The binder covers a patch of the target that runs along an exposed helix, past a tryptophan and several alanines, and onto a proline-bearing strand and its neighboring loops. Small nonpolar side chains fill the middle, and acidic ones lie at either end. The target is a primase-like DNA-binding domain-containing protein from Hyphomicrobium, possibly a single domain of it, and the binder is a helical minibinder of 88 residues.

Target sequence: MGDKVEELGWQVATFAADRLHPDEYSCVGSSAVWEAYLAWCRERHAVPLAFAVFHNEFEKVAEAVGMKRRQVGAHVNYDGVRVESTVTA

Starting binder: SKELEKLERERDEEYVRDFRRLMRFLVKFQASRIYPSDKLEIAKRMYKRAREKVKTPEAKKELDKIYEETVKELKRLQRERERRRRRQ

Modelled complex:
């Protein structure tokens, strides 16, 4: 019995801490964030959350650190942040 | 039970690692010129929540240490930003 409710909140925040960096000249869309999350999960051998669950938790993290959220049609963009892609060592 | 205590210690160690990552994340955004205000309040809320969740005194002590270091750095970054504004 894992504490899935507690880990859901911290898992997404930990992903953000590992992959997001402030960058005045960048923005990132919600789909790019999702793809980065999936890659992060593969590296950790973790089963990813469903998209809707991930998105809801990520919105909480984004709000907590003050990412500027911008709705663009059906998509959400976050200004002033870049997402780190998977880097082959 | 011994199995419960071991599980709690391992979970507490994971919480501490995650908390450290989260505090570094807040410092990174505080250092950015586009950061929101109130990183100190966010750090405090996360610290209180983490401290309530961990069970072992070792984990509580480590959280306290990480939090104190984080507050010091956030305040330093704020003072540095204030000094730059005054020089402009």
């Amino acid at each position: 019995m894992g504490d899935k409710v507690e880990e859901l909140g911290w898992q997404v925040a930990t992903f953000a801490a590992d992959r997001l960096h402030p960058d005045e000249y960048s923005c990132v869309g919600s789909s790019a964030v999702w793809e980065a999350y999936l890659a992060w999960c593969r590296e950790r051998h973790a089963v990813p959350l469903a998209f809707a669950v991930f998105h809801n938790e990520f919105e909480k993290v984004a709000e907590a650190v003050g990412m500027k959220r911008r709705q663009v049609g059906a998509h959400v963009n976050y200004d002033g942040v870049r997402v780190e892609s998977t880097v082959t060592a | 039970s011994k199995e419960l205590e071991k599980l709690e210690r391992e979970r507490d160690e994971e919480y501490v690692r995650d908390f450290r990552r989260l505090m570094r994340f807040l410092v990174k955004f505080q250092a950015s010129r586009i950061y929101p205000s109130d990183k100190l309040e966010i750090a405090k809320r996360m610290y209180k929540r983490a401290r309530e969740k961990v069970k072992t005194p070792e984990a509580k002590k480590e959280l306290d240490k990480i939090y104190e270091e984080t507050v010091k750095e956030l305040k330093r970054l704020q003072r540095e930003r204030e000094r730059r504004r005054r020089r402009q």

Every structure and outcome here comes from computer modelling, and none from measurement at the bench. Each candidate is made from the best design so far, the incumbent, and compared with it. Changes always refer to the binder.

At the start, the binder's first helix lays Tyr15, Asp18, Phe19 and Leu22 against target Trp10, while its Phe25 and Phe29 cover the nonpolar middle. The following loop reaches target Pro22 and Glu24, and the second helix touches target Ala64 and Glu6.

The first candidate combines D18E, F29R and R49E, and it is far inferior by the score. The model cannot place it with confidence, so its contacts are unknown. In the incumbent, binder Asp18 rests on target Trp10, Phe29 lies against target His21, Pro22 and Met67, and Arg49 forms a salt bridge with target Glu6. Putting a charge on the nonpolar patch under position 29 is a plausible cost, but the changes cannot be separated here.

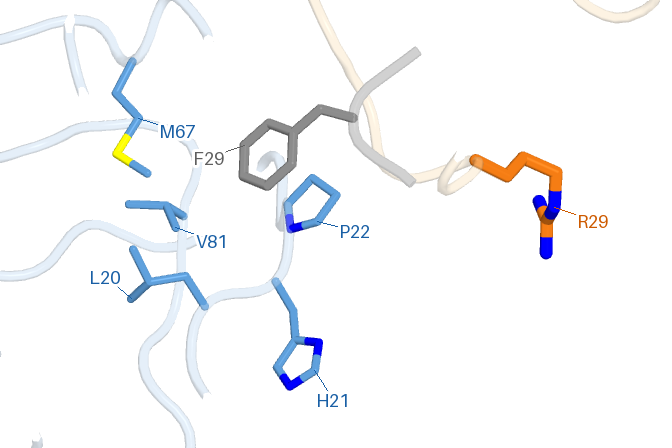
F29R, with the variant laid onto the earlier design's pose, shows the old side chain in gray, the new one in orange and target Leu20, His21, Pro22, Met67 and Val81 in blue. Dashes in these pictures mark polar contacts in a single prediction; the text follows the consensus of the predictions, so the two can differ.

With F25L, K39Q and R49Y, predicted binding is weaker. In the first helix, Leu25 keeps target Ala16 and Val65 but loses Ala17 and Val61, which the larger ring reached. In the second, Gln39 gains a hydrogen bond to the target's Val65 backbone, and Tyr49 merely rests against target Glu6 where arginine paired with it. Thinner coverage of the nonpolar middle may contribute. The starting design remains the incumbent.

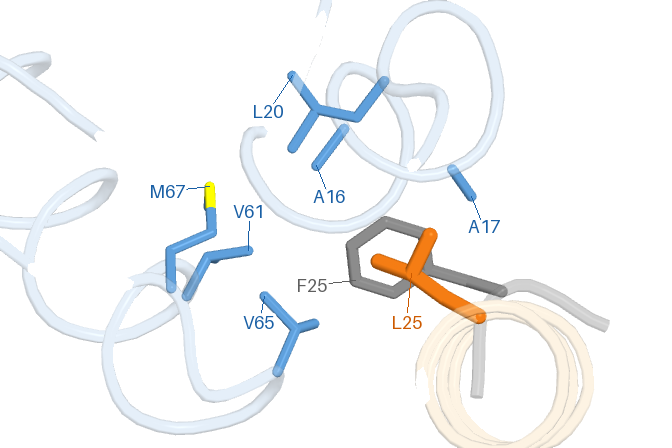
F25L is shown beside target Ala16, Ala17, Leu20, Val61, Val65 and Met67.

K28R, I42V and R45E together are predicted to stabilize the complex greatly. Binder Lys28 hydrogen-bonded to target His21 and the Leu20 backbone. Arg28 bonds to the backbones of both Ala17 and Leu20 and lies along His21 and Pro22, a fitting role for a guanidinium group that can donate in several directions. In the second helix, Val42 keeps the contact with target Ala64, and position 45 has no lasting partner before or after. Binder Tyr35 also picks up target Gly80 and Val81. The credit belongs to the set, and this candidate becomes the incumbent.

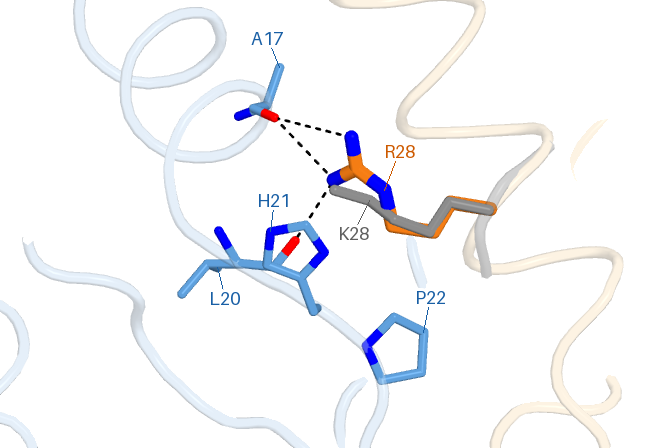
K28R is shown with target Ala17, Leu20, His21 and Pro22.

Next is I34L, in the binder's loop, and the modelled interaction gets stronger. Leu34 stays against target Asp23 and Glu24 but gives up Pro22 and Gly80, and binder Tyr35 loses its hydrogen bond to the target's Val81 backbone. These losses do not explain a gain, though leucine, which branches farther from the backbone, may let the loop settle more easily. The change is carried forward into a new incumbent.

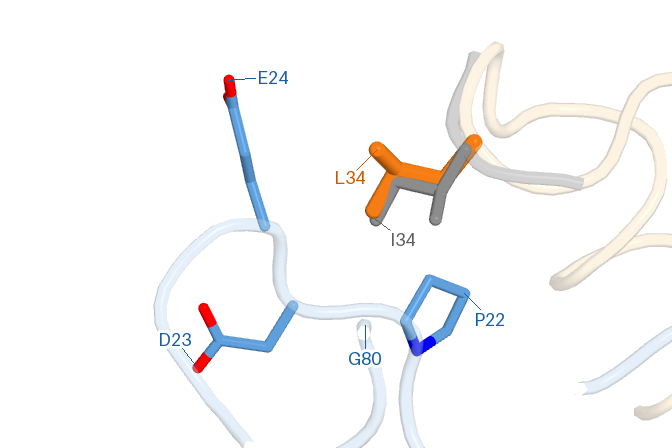
I34L is shown among target Pro22, Asp23, Glu24 and Gly80.

A candidate carrying Y15D, R33G and V71A comes out far behind in the prediction. Binder Tyr15 donated a hydrogen bond to target Glu7, whereas the short, acidic Asp15 finds no partner. Gly33 gives up the salt bridge to target Glu24 and may loosen the loop, and binder Tyr35 leaves target Pro22. Position 71, in the third helix, makes no steady target contact in either form. Losses at both acidic ends of the site could add up, and the incumbent stands.

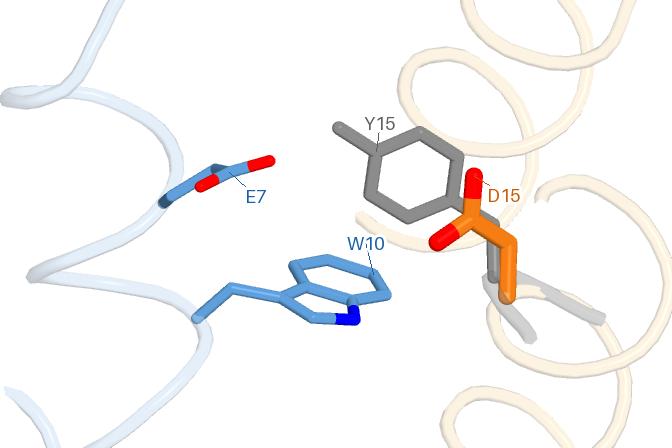
Y15D is shown near target Glu7 and Trp10.

R49E on its own leaves predicted binding about the same, so it is not kept. The salt bridge to target Glu6 disappears, and binder Glu49 leans on target Trp10 instead. The hydrogen bonds from binder Tyr15 to target Glu7 and from binder Asp18 to target Trp10 go too. These polar links appear dispensable here, perhaps because water competes for them. The result also points to D18E or F29R as the likelier trouble in the first candidate.

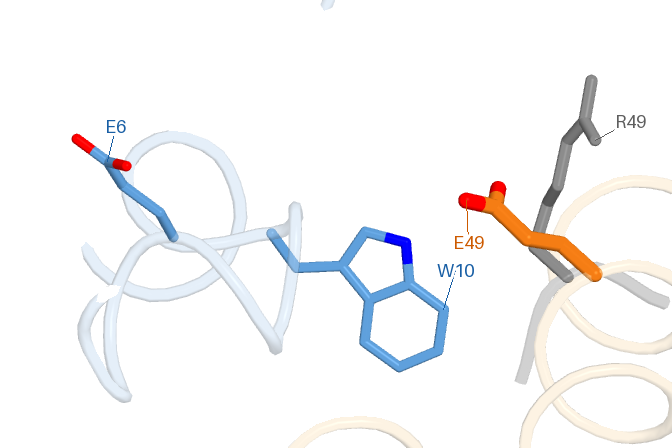
R49E is shown with target Glu6 and Trp10.

The single loop change Y35R is predicted to destabilize the complex severely. In the incumbent, binder Tyr35 nestles among target Pro22, Gly66, Met67 and Gly80 and hydrogen-bonds to the backbones of Asp79 and Gly80. Arg35 holds no steady contact, and the binder shifts, drawing its Phe25 off target Ala16 and Ala17. A flat ring seems to anchor the loop on this glycine-lined surface in a way that a flexible, charged chain cannot. The change is dropped.

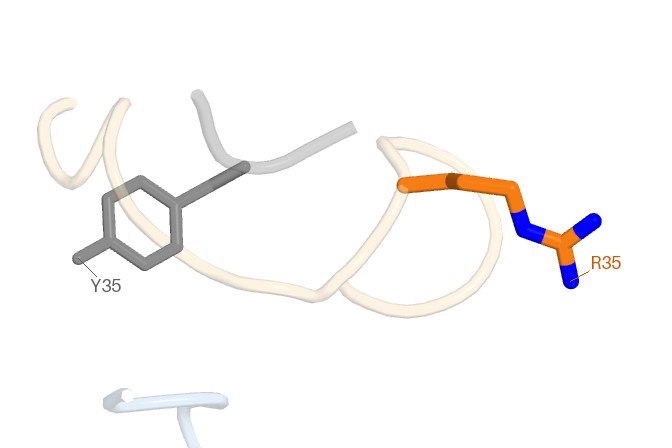
Y35R is shown with the old binder laid onto the new pose, and no target residue is near enough to be drawn.

With R28F, the modelled interaction gets much weaker. Binder Phe28 still touches target Pro22, but it leaves His21 and has no side-chain donor for the backbones of Ala17 and Leu20. Binder Phe29 also loses target Leu20 while gaining Met67. With this change isolated, the likely reading is that the exposed backbone carbonyls need a hydrogen-bond partner more than a nonpolar cover. Arg28 stays.

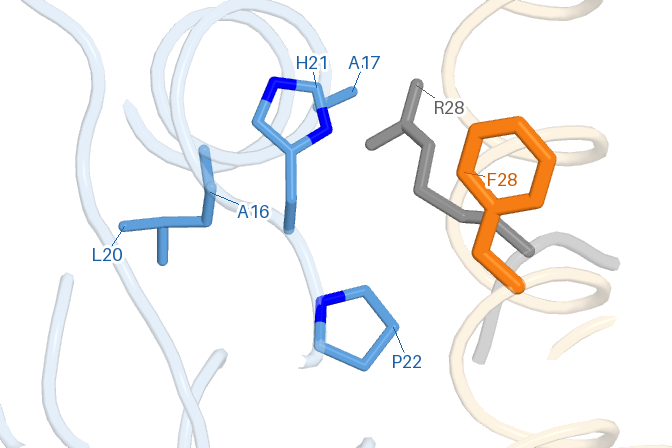
R28F is shown beside target Ala16, Ala17, Leu20, His21 and Pro22.

R21Q, in the first helix, makes no clear difference to the score. Binder Arg21 forms a salt bridge with the target's Asp18 but sits near the like-charged target Arg44. Gln21 hydrogen-bonds to the same aspartate and escapes the repulsion. The lost attraction and the relief may roughly cancel, and the incumbent is unchanged.

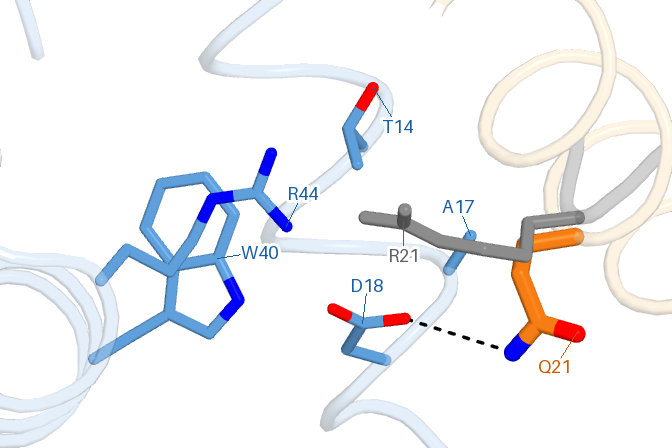
R21Q is shown with target Thr14, Ala17, Asp18, Trp40 and Arg44.

Y35F, S37V and K53R come out level with the incumbent in the prediction and are not adopted. Binder Phe35 lacks the tyrosine's hydrogen bonds but keeps its packing partners and adds target Val81. Val37 rests on target Gly66, where serine only grazed Val65, and Arg53 turns a glancing contact into salt bridges with target Glu6 and Glu7. The ring at position 35 appears to matter more than its hydroxyl, although the accompanying changes could be masking a loss.

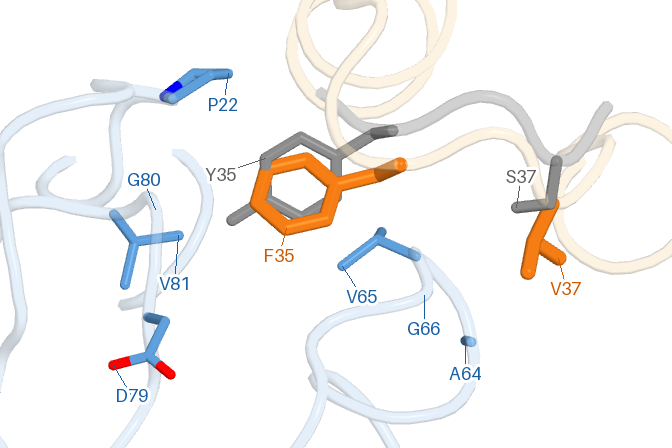
Y35F and S37V are shown with target Pro22, Ala64, Val65, Gly66, Asp79, Gly80 and Val81.

The S32K candidate is inferior by the score. Binder Lys32 touches target Pro22 just as serine did, but its neighbors lose ground: binder Arg28 leaves target His21, Leu34 leaves target Asp23, and Tyr35 leaves target Met67. New hydrogen bonds from binder Ser37 and Lys39 to the target's backbone do not make up the difference. A small residue may suit the start of this loop by letting those neighbors sit close, and Ser32 is retained.

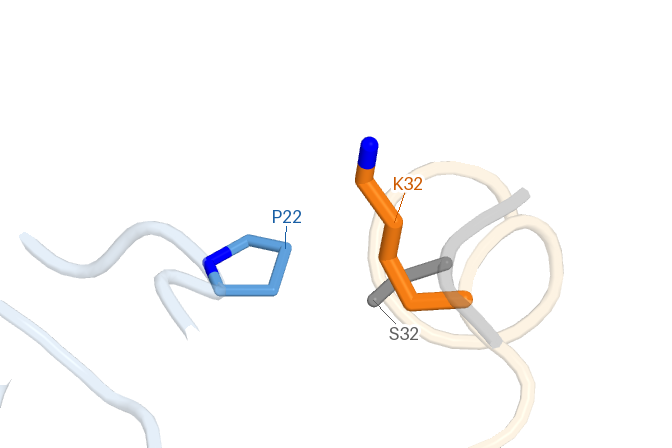
S32K is shown next to target Pro22.

For R28K, L34I and Y35N, predicted binding is much weaker. The first two restore starting residues: binder Lys28 bonds to target His21 and the Leu20 backbone but no longer to Ala17, and Ile34 trades target Asp23 for Pro22 and Gly80. Binder Asn35 reaches only target Gly66, hydrogen-bonding to its backbone and leaving the rest of the ring's surface uncovered. All three could contribute, and none is kept.

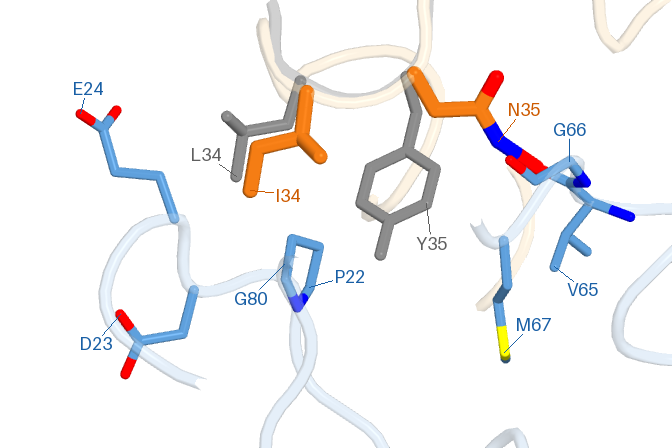
Y35N and L34I are shown among target Pro22, Asp23, Glu24, Val65, Gly66, Met67 and Gly80.

K44R leaves the modelled interaction essentially as it was. Neither lysine nor arginine at this position in the binder's second helix has a lasting contact with the target. A swap that preserves charge away from the interface has little to act on, and the incumbent carries on.

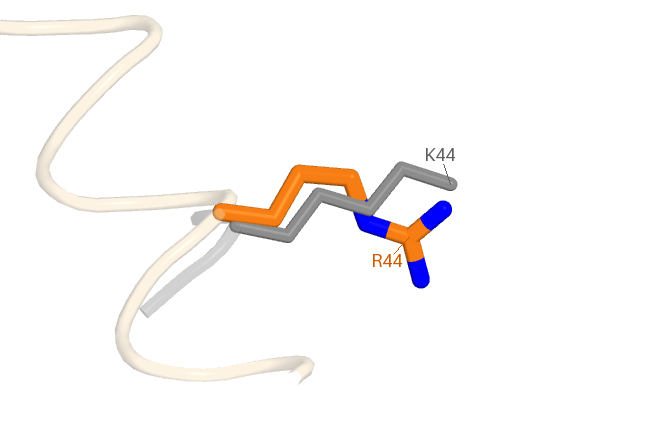
K44R is shown with no target residue close enough to be drawn.

F19Y, L22F and R28M, all in the first helix, fall far behind in the prediction. Binder Tyr19 still meets target Trp10. The bulkier Phe22 keeps target Ala13 but exchanges Trp10 and Thr14 for Ala17. Met28 follows arginine's path along target His21 and Pro22 without its backbone hydrogen bonds. That loss echoes R28F, though a poorer fit at position 22 may share the blame. The set is discarded.

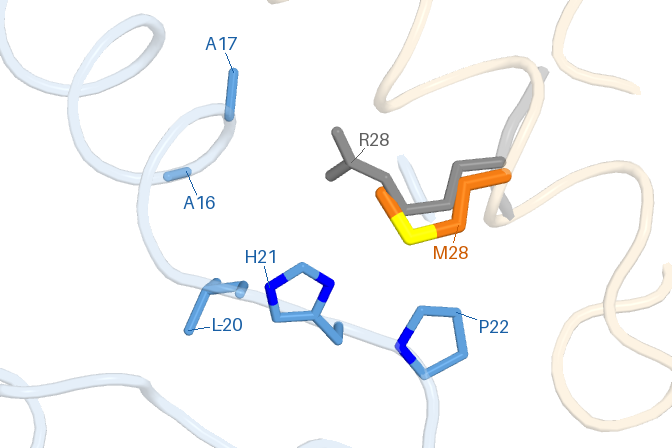
R28M is shown beside target Ala16, Ala17, Leu20, His21 and Pro22.

D18F alone is predicted to destabilize the complex sharply. Binder Asp18 hydrogen-bonds to target Trp10 and touches Thr14, while Phe18 lies on Trp10 and Ala13. With the new ring in place, binder Phe19 loses target Trp10 and Leu22 loses target Ala13. Since the same hydrogen bond vanished with R49E at no clear cost, crowding out these neighbors is the more persuasive explanation. The aspartate remains.

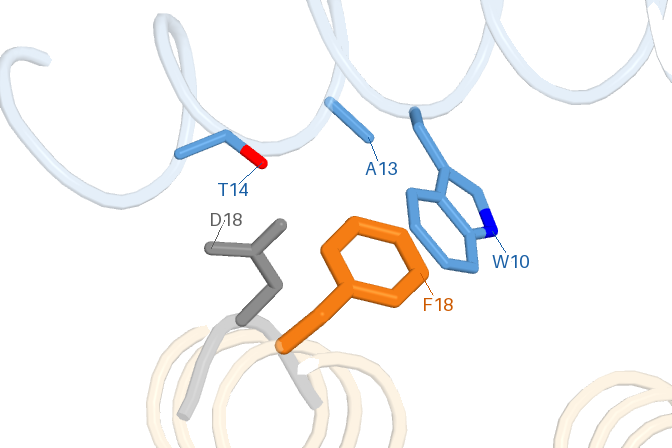
D18F is shown with target Trp10, Ala13 and Thr14.

The combination of Y15R, L22N and Y35M is far inferior by the score. Binder Arg15 turns the hydrogen bond with target Glu7 into a salt bridge, but the polar Asn22 holds only target Ala13, and Met35 only target Gly66 and Met67. The new charge pair seems unable to repay the packing lost at the tryptophan and in the loop. The incumbent holds its place.

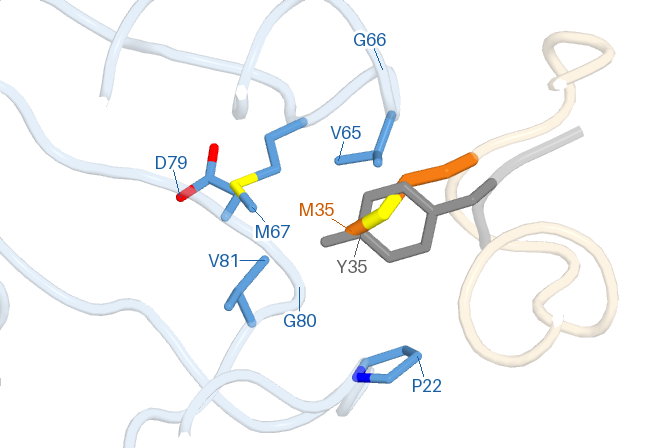
Y35M is shown among target Pro22, Val65, Gly66, Met67, Asp79, Gly80 and Val81.

When F19N, S32T and K39I are made together, the candidate lands far behind in the prediction. No reliable placement of the binder emerges. In the incumbent, these positions touch target Trp10, Pro22 and Val65, respectively. Replacing an aromatic ring with a small amide could weaken the tryptophan contact, and the branched threonine and isoleucine could fit poorly, but the cause stays open. None is carried forward.

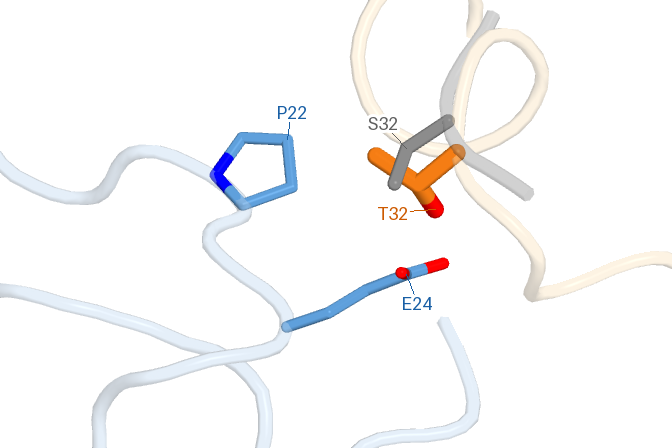
S32T is shown near target Pro22 and Glu24.

With K39Q by itself, predicted binding is much weaker. Binder Gln39 keeps the lysine's contact with target Val65 and adds a hydrogen bond to the Ala64 backbone. Elsewhere, binder Phe29 trades target Val81 for Met67, and binder Asp18 loses its bond to target Trp10. These shifts hardly explain so large a drop. One possibility is that lysine's positive charge suits the end of the target helix, where backbone carbonyls point outward.

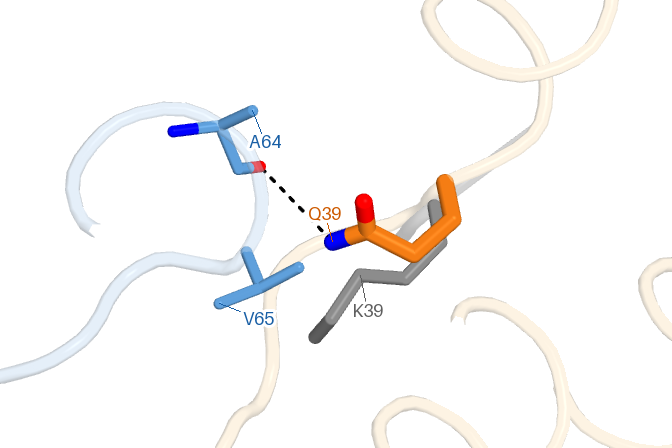
K39Q is shown with target Ala64 and Val65.

The best design overall is the incumbent carrying K28R, I34L, I42V and R45E. It is far superior to the start by the score, and its interface is modelled with confidence.

Final binder: SKELEKLERERDEEYVRDFRRLMRFLVRFQASRLYPSDKLEVAKEMYKRAREKVKTPEAKKELDKIYEETVKELKRLQRERERRRRRQ

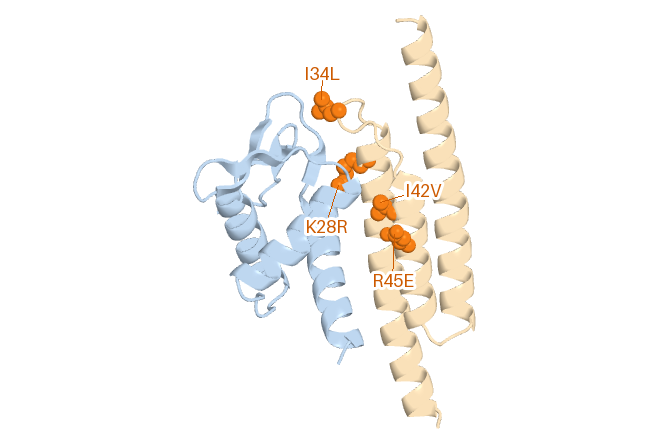
The whole final complex is shown with the target in pale blue, the binder in pale orange and the side chains that differ from the start as orange spheres.

For this target, the predictions favor a binder that covers the nonpolar middle and holds the exposed backbone beside it. The clearest preferences are for arginine at binder position 28, donating to the backbones of target Ala17 and Leu20, and an aromatic ring at 35, lying among target Pro22, Gly66, Met67 and Gly80. Single changes also support a compact aspartate at 18 beside target Trp10, a small serine at 32, leucine over isoleucine at 34, and lysine over glutamine at 39. Binder Phe19 and Leu22 on the tryptophan, and Phe25 and Phe29 across the middle, look worth keeping, as do Tyr15 and Arg33 at the acidic ends, though these were changed only in combination.

The predictions are more tolerant at binder positions 21, 44 and 49, and added salt bridges near target Glu6 and Glu7 bring no evident gain. They argue against a nonpolar side chain at 28, a non-aromatic one at 35, extra bulk at 18 or 32, and giving up established packing for a new polar contact.